The target is a phasin domain-containing protein from Paracoccaceae.

Target sequence: MVKKTETKTGMAGVFAVPDDIGLGMVNKMLRPQMAMAQAIIDQHIETLEFLKTRFERDREMLGVLSQTVDPVQAATLWSEFWQRSASDYAMESAKLSTSLQHVTEQAIKSATEESEAIAQAMTGKS

Starting binder sequence: SLDDPPTVPDQILIVMIVLYLYRELRSAMLEALERGVNGPRIQELRRQIRRAQDRLRDLVRRRASFREILEAADRLERLIERFRAAVDEEAAN

Structure prediction before any mutation:
């Protein structure tokens, strides 16, 4: 049940916690933690996909510049690339901010749901 | 900066604080359960903690200022400390 040795649930929990209450509490504790982990993993996947796309754009631009002989055209292409790149990173930063807000909300929700599950067990023991 | 909504670095700090408070609350609640304490003071503090959690979540959802979010987190932390103290006091009697 609890890997943390600081709680004394091992001995008291064996004698004090009914099986159905214990099982229900474990499920209520794990489910919110899994939702939070999924949100964090999804953010990592989004970041990797974004970076992959950005590196592909960088490589394409290097190819275009290596084939451009007109220096005025090269400067224009570079300027437009830099502006688009900055815009893309700004947009991704905004998405990250929204995702961090979501992760924060899920963490608070998980804490609330878990504390309610423990509180129900406290009431069931009396 | 404190009067503005949190920036990405501020949001990372907020996540860290929220996860810390999550762990502290879980620990305090499990200790109360193990010791079998659930008196009127404990029940009142649980209600106050729930309201503080709801307020913190609401401030995050509404993109409130970094200051407001930090103040709500601080209040939640102090309530958890009071809860631990109340558990210890009730268990000693």
């Amino acid at each position: 049940m609890v890997k943390k040795t600081e709680t004394k649930t091992g001995m008291a929990g064996v004698f004090a916690v009914p099986d159905d209450i214990g099982l229900g509490m474990v499920n209520k504790m794990l489910r919110p933690q899994m939702a939070m982990a999924q949100a964090i993993i999804d953010q990592h996947i989004e970041t990797l996909e974004f970076l992959k796309t950005r590196f592909e754009r960088d490589r394409e631009m290097l190819g275009v510049l290596s084939q451009t002989v007109d220096p005025v055209q090269a400067a224009t292409l570079w300027s437009e690339f830099w502006q688009r790149s900055a815009s893309d990173y700004a947009m991704e930063s905004a998405k990250l901010s929204t995702s961090l807000q979501h992760v924060t909300e899920q963490a608070i929700k998980s804490a609330t749901e878990e504390s309610e599950a423990i509180a129900q067990a406290m009431t069931g023991k009396s | 900066s404190l009067d503005d909504p949190p920036t990405v670095p501020d949001q990372i700090l907020i996540v860290m604080i929220v996860l810390y408070l999550y762990r502290e609350l879980r620990s305090a609640m499990l200790e109360a359960l193990e010791r079998g304490v659930n008196g009127p003071r404990i029940q009142e503090l649980r209600r106050q903690i729930r309201r503080a959690q709801d307020r913190l979540r609401d401030l995050v959802r509404r993109r409130a200022s970094f200051r407001e979010i930090l103040e709500a987190a601080d209040r939640l932390e102090r309530l958890i400390e009071r809860f631990r103290a109340a558990v210890d006091e009730e268990a000693a009697n």

All structures and binding effects here are computed predictions, not measurements.

Problem. How does Y22Q+E34I compare with the starting binder, the first reference?

Solution. Predicted binding is about the same, so the reference stays. Binder Gln22 keeps the tyrosine's hydrogen bond to target Glu114 and contact with Ala111, but gives up Met36 and Ser110, suggesting that the ring is dispensable. Binder position 34 has little contact to lose.

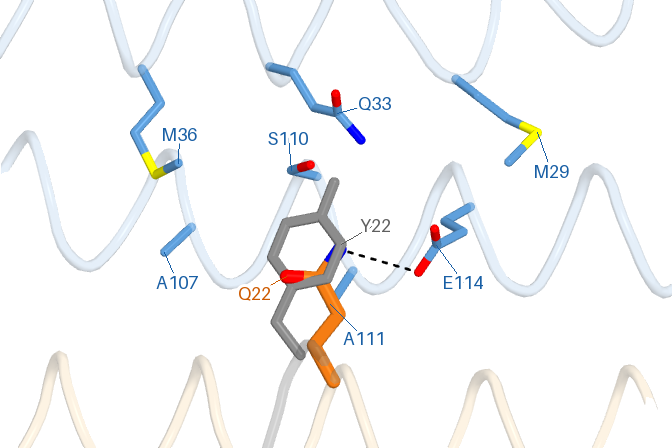
Y22Q is shown with the old side chain gray, the new one orange, and target residues, including Met36 and Glu114, blue. Dashes in these pictures mark polar contacts in a single prediction; the text follows the consensus of the predictions, so the two can differ.

Problem. What does M29E+L30F do in the binder's first helix?

Solution. It leaves predicted binding essentially unchanged and is not kept. Binder Glu29 loses methionine's contact with target Ala119 but hydrogen-bonds to Ser115. The larger Phe30 retains target Ile118 and also reaches the target's Met29, without evident net benefit.

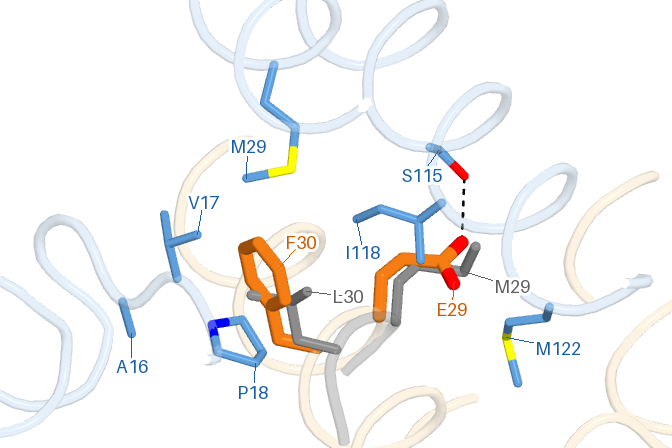
L30F and M29E appear with target Met29, Ser115 and Ile118.

Problem. How does the candidate M29F+L56Q fare?

Solution. Binding is predicted to hold level, and the reference stands. Binder Phe29 exchanges target Ala119 for Met122, one nonpolar partner for another. In the second helix, binder Gln56 lies against target Ile108 as leucine did.

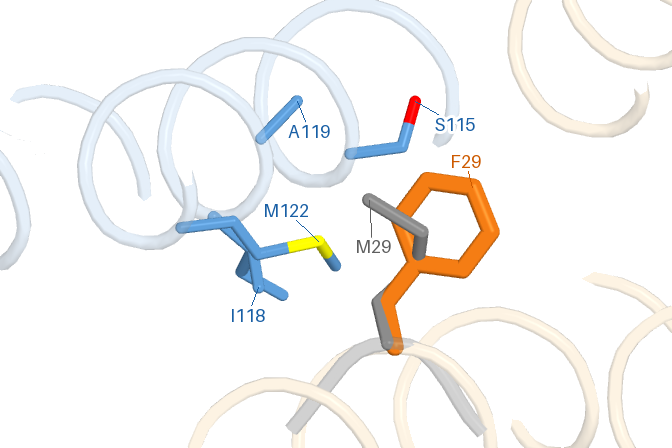
M29F is drawn with target Ser115, Ile118, Ala119 and Met122.

Problem. What follows from Q53L+V60L in the second helix?

Solution. No real change in binding is predicted, so neither swap is kept. Binder Leu53 trades a hydrogen bond to target Thr112 for nonpolar contact with Ile108 and Ala111, perhaps an even exchange. Binder Leu60, like valine, meets target Thr104 and makes a backbone hydrogen bond to Gln101.

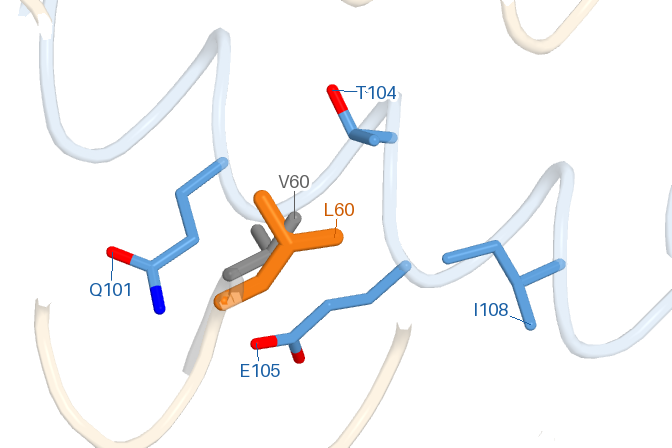
V60L is shown near target Gln101 and Thr104.

Problem. What happens with V8F+L33R, at opposite ends of the first helix?

Solution. The pair is predicted to impair binding and is dropped. Binder Leu33 touched target Ile118, Ala121, Met122 and Lys125, whereas arginine keeps only Met122. Binder Phe8 exchanges target Ser97 for Leu100, the binder shifts, and its Gln11 loses its hydrogen bonds to Ser97. Either the added bulk or a charge on a largely nonpolar patch could be responsible.

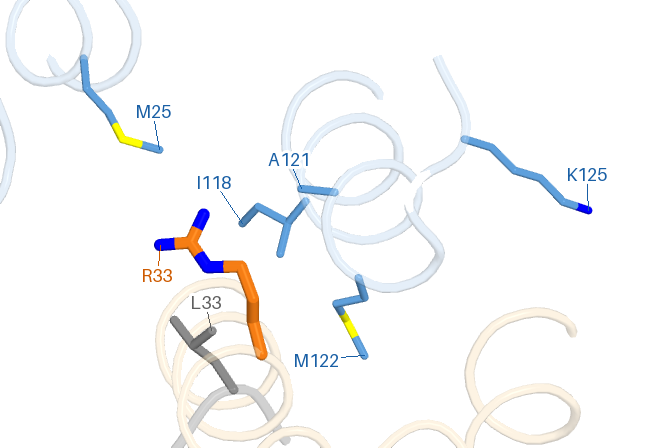
L33R appears with target Ile118, Ala121, Met122 and Lys125.

Problem. How does Y22K+R63T compare?

Solution. Predicted binding is similar, and the reference remains. Binder Lys22 replaces the hydrogen bond to target Glu114 with a salt bridge, which may offset losing Met36. In a binder loop, the shorter Thr63 gives up arginine's hydrogen bond to target Gln101.

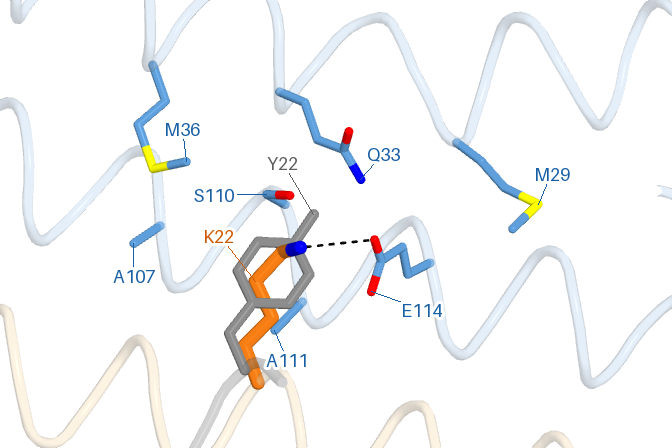
Y22K is drawn with target Met36, Ser110, Ala111 and Glu114.

Problem. What is the effect of L13E+V15L in the first helix?

Solution. This candidate is predicted to improve binding and becomes the reference. Binder Leu15 rests on target Val103, as valine did, while position 13 has no lasting target contact in either form. Binder Arg57 and Val60 add contacts with target Glu105 and Gln101, respectively. Leucine may fill the nonpolar site better, but the contacts do not show which swap matters.

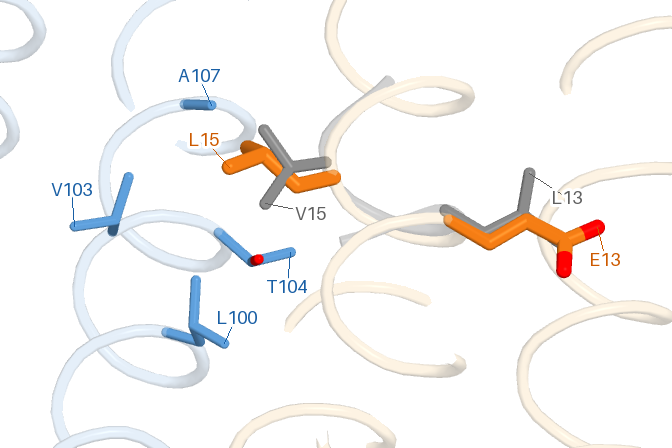
V15L and L13E are shown with target Leu100, Val103, Thr104 and Ala107.

Problem. How does this reference respond to L15E+R26M?

Solution. The swaps are predicted to impair binding and are discarded. Binder Glu15 only grazes target Val103 and its neighbors, a mostly nonpolar setting that probably disfavors charge. Binder Met26 touches target Ala111, Glu114 and Ser115 but cannot form arginine's salt bridge to Glu114. Both losses may contribute.

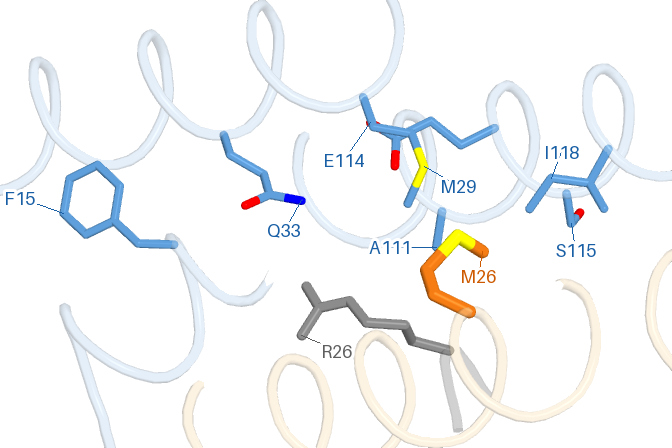
R26M appears with target Ala111, Glu114 and Ser115.

Problem. What comes of Y22V+V60H?

Solution. Predicted binding hardly moves, so the reference is retained. Binder Val22 keeps only target Ala111, losing the hydrogen bond to Glu114. Binder His60 adds hydrogen bonds to target Gln101 and reaches Glu105 and Ile108, while binder Gln53 and Arg61 lose hydrogen bonds. Gains and losses may cancel.

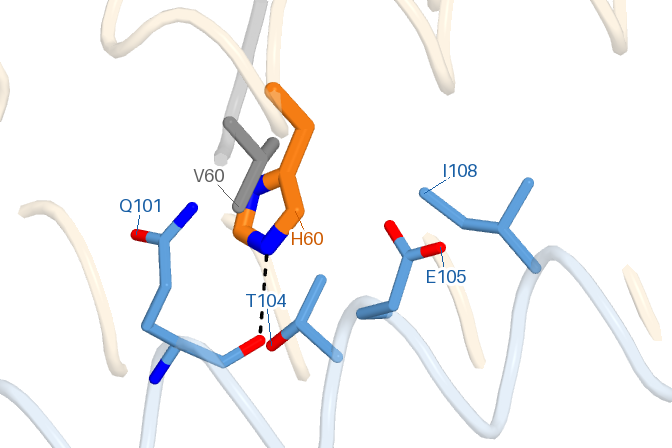
V60H is drawn with target Gln101, Thr104, Glu105 and Ile108.

Problem. What does L33Y+Q53Y do, with a tyrosine entering each contacting helix?

Solution. It is predicted to improve binding, and both swaps join the reference. Binder Tyr33 keeps target Ala121 and Met122, exchanges Pro18 and Ile118 for Asp20 and Lys125, and makes a backbone hydrogen bond to Lys125. Binder Tyr53 loses glutamine's hydrogen bond to target Thr112 but spans Ile108, Ala111 and Thr112. The broad rings plausibly cover these patches better, though neither can be credited alone.

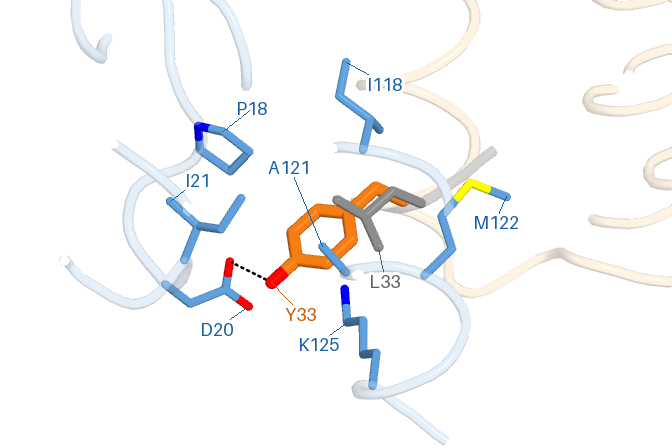
L33Y is shown with target Asp20, Ala121, Met122 and Lys125.

Problem. How does Q11T+Y22K fare against the updated reference?

Solution. Binding is predicted to be impaired, and the candidate is set aside. The shorter binder Thr11 still touches target Leu100 but loses glutamine's hydrogen bonds to the Ser97 side chain and backbone. Binder Lys22 again forms a salt bridge with target Glu114. Since Y22K was tolerated earlier, albeit in different company, Q11T is the likelier cause.

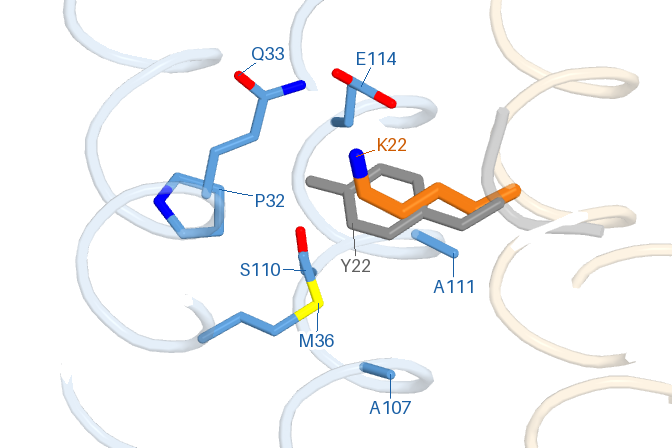
Y22K appears with target Ser110, Ala111 and Glu114.

Problem. What results from L30P+R35W?

Solution. This pair is predicted to impair binding severely and is rejected. Binder Pro30 keeps target Ile118 but loses the target's Met29, and binder Glu34 loses its backbone hydrogen bond to target Lys125. Binder position 35 makes no stable contact before or after. These modest changes hardly explain the drop; proline, lacking a backbone amide hydrogen, probably disrupts the first helix.

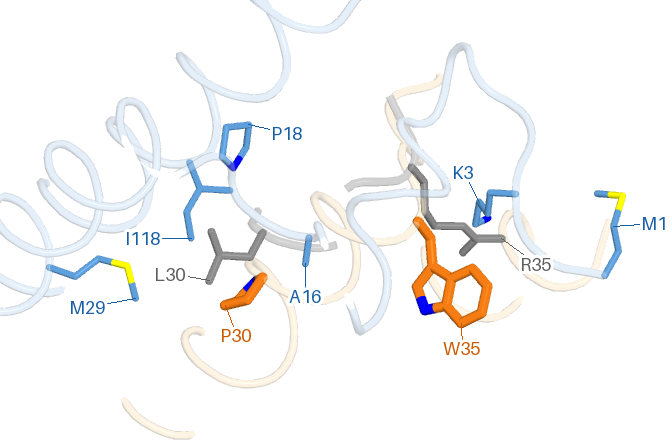
L30P and R35W are drawn with target Pro18, Met29 and Ile118.

Problem. Where does A32E+Y53V leave the design?

Solution. It is predicted to impair binding, so the reference holds. Binder Val53 only brushes target Ile108 and Thr112, and seems too short to cover the tyrosine's patch. Binder Glu32 touches target Met122 as alanine did, but its charge beside that nonpolar side chain may also cost something.

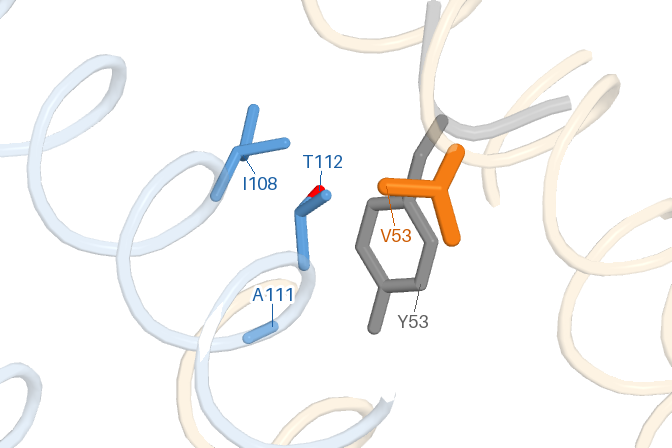
Y53V is shown with target Ile108, Ala111 and Thr112.

Problem. What is the effect of E34A+I42L?

Solution. Binding is predicted to stay much the same, and the swaps are not adopted. Binder Ala34 removes a negative charge near target Asp20 and preserves the hydrogen bond to Lys125, which needs only the backbone. Binder position 42 loses just a glancing contact with target Met122.

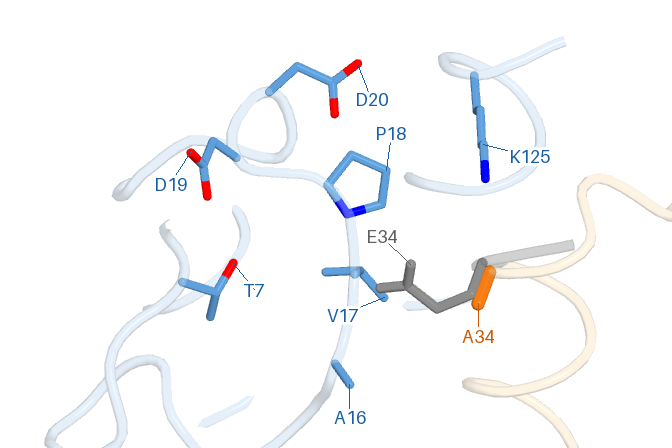
E34A appears with target Asp20 and Lys125.

Problem. How does L15K+N38D compare?

Solution. The candidate is predicted to impair binding greatly and is dropped. In the reference, binder Leu15 meets target Val103, and binder loop residue Asn38 meets target Met122. The candidate cannot be placed reliably on the target, so its contacts are unknown. Charge at these nonpolar sites is a plausible cause, consistent with the candidate carrying Glu15.

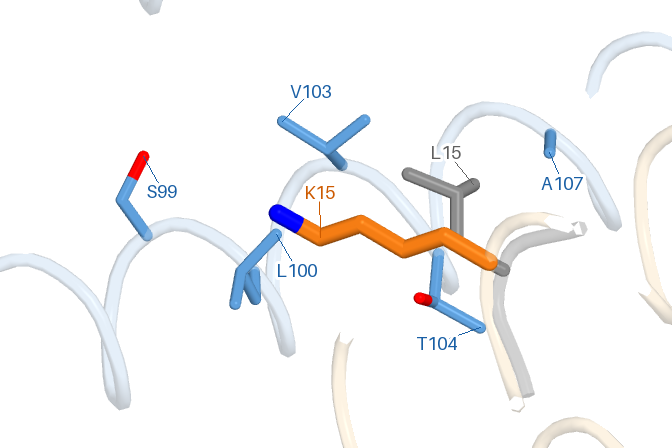
L15K is overlaid on the reference's pose, with target Leu100, Val103 and Ala107.

Problem. What does R26A+R35M do?

Solution. It is predicted to impair binding and is not carried forward. Binder Ala26 touches target Phe15 but loses arginine's contact with Gln33 and salt bridge to Glu114. Binder position 35 again has no lasting partner, so the salt bridge, also missing with R26M, is the likelier explanation.

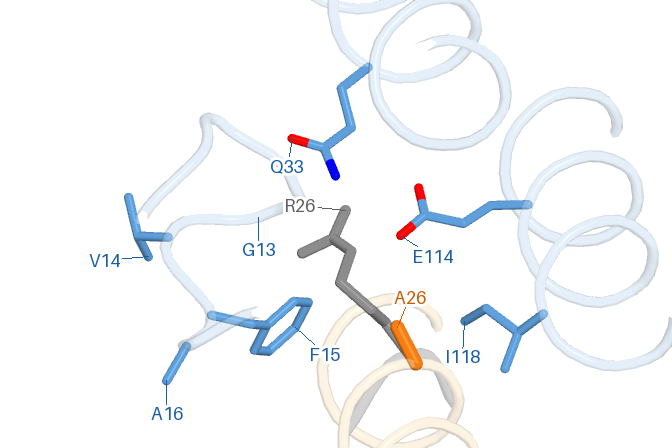
R26A is drawn with target Phe15, Gln33 and Glu114.

Problem. What follows from E31D+R46L?

Solution. Predicted binding is about equal, and the reference stays. Binder position 31 has no stable target contact either way. Binder Leu46 only skims target Ala119, where arginine rested, suggesting that this contact contributes little.

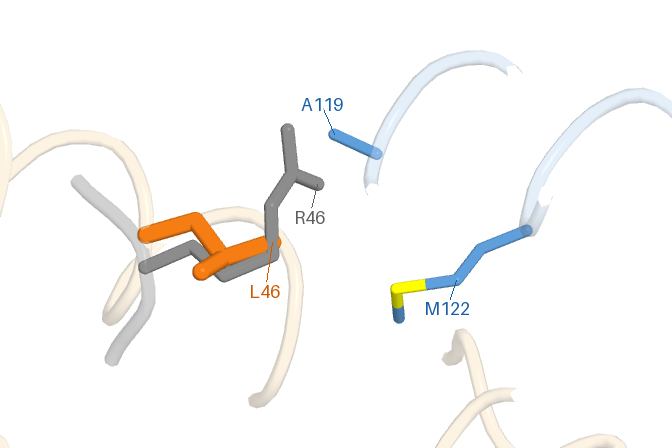
R46L is shown with target Ala119 and Met122.

The best design overall carries L13E+V15L+L33Y+Q53Y, has a confidently modelled interface, and is predicted to bind better than the start.

Final binder sequence: SLDDPPTVPDQIEILMIVLYLYRELRSAMLEAYERGVNGPRIQELRRQIRRAYDRLRDLVRRRASFREILEAADRLERLIERFRAAVDEEAAN

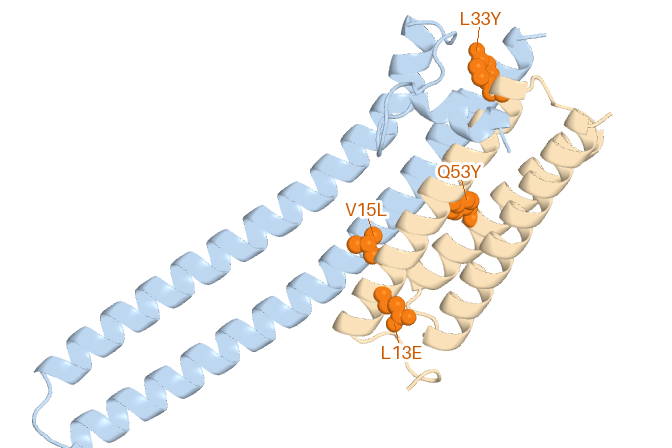
The whole final complex shows the target in pale blue, the binder in pale orange, and the side chains that differ from the start as orange spheres.

The predictions favor two binder helices laid along the target's helical stretch from Leu96 to Lys125. Because swaps came in pairs, individual preferences are inferred. They point to leucine at binder position 15 against target Val103, tyrosine at 33 over target Ala121 and Met122, and tyrosine at 53 across target Ile108, Ala111 and Thr112. They also favor two long polar side chains on the binder: Gln11, hydrogen-bonded to target Ser97, and Arg26, paired with target Glu114. Binder positions 22, 29 and 60 accept varied side chains. The predictions argue against charge at binder position 15, and possibly at 32, 33 and 38, against small side chains at 11, 26 and 53, and against proline within the first helix.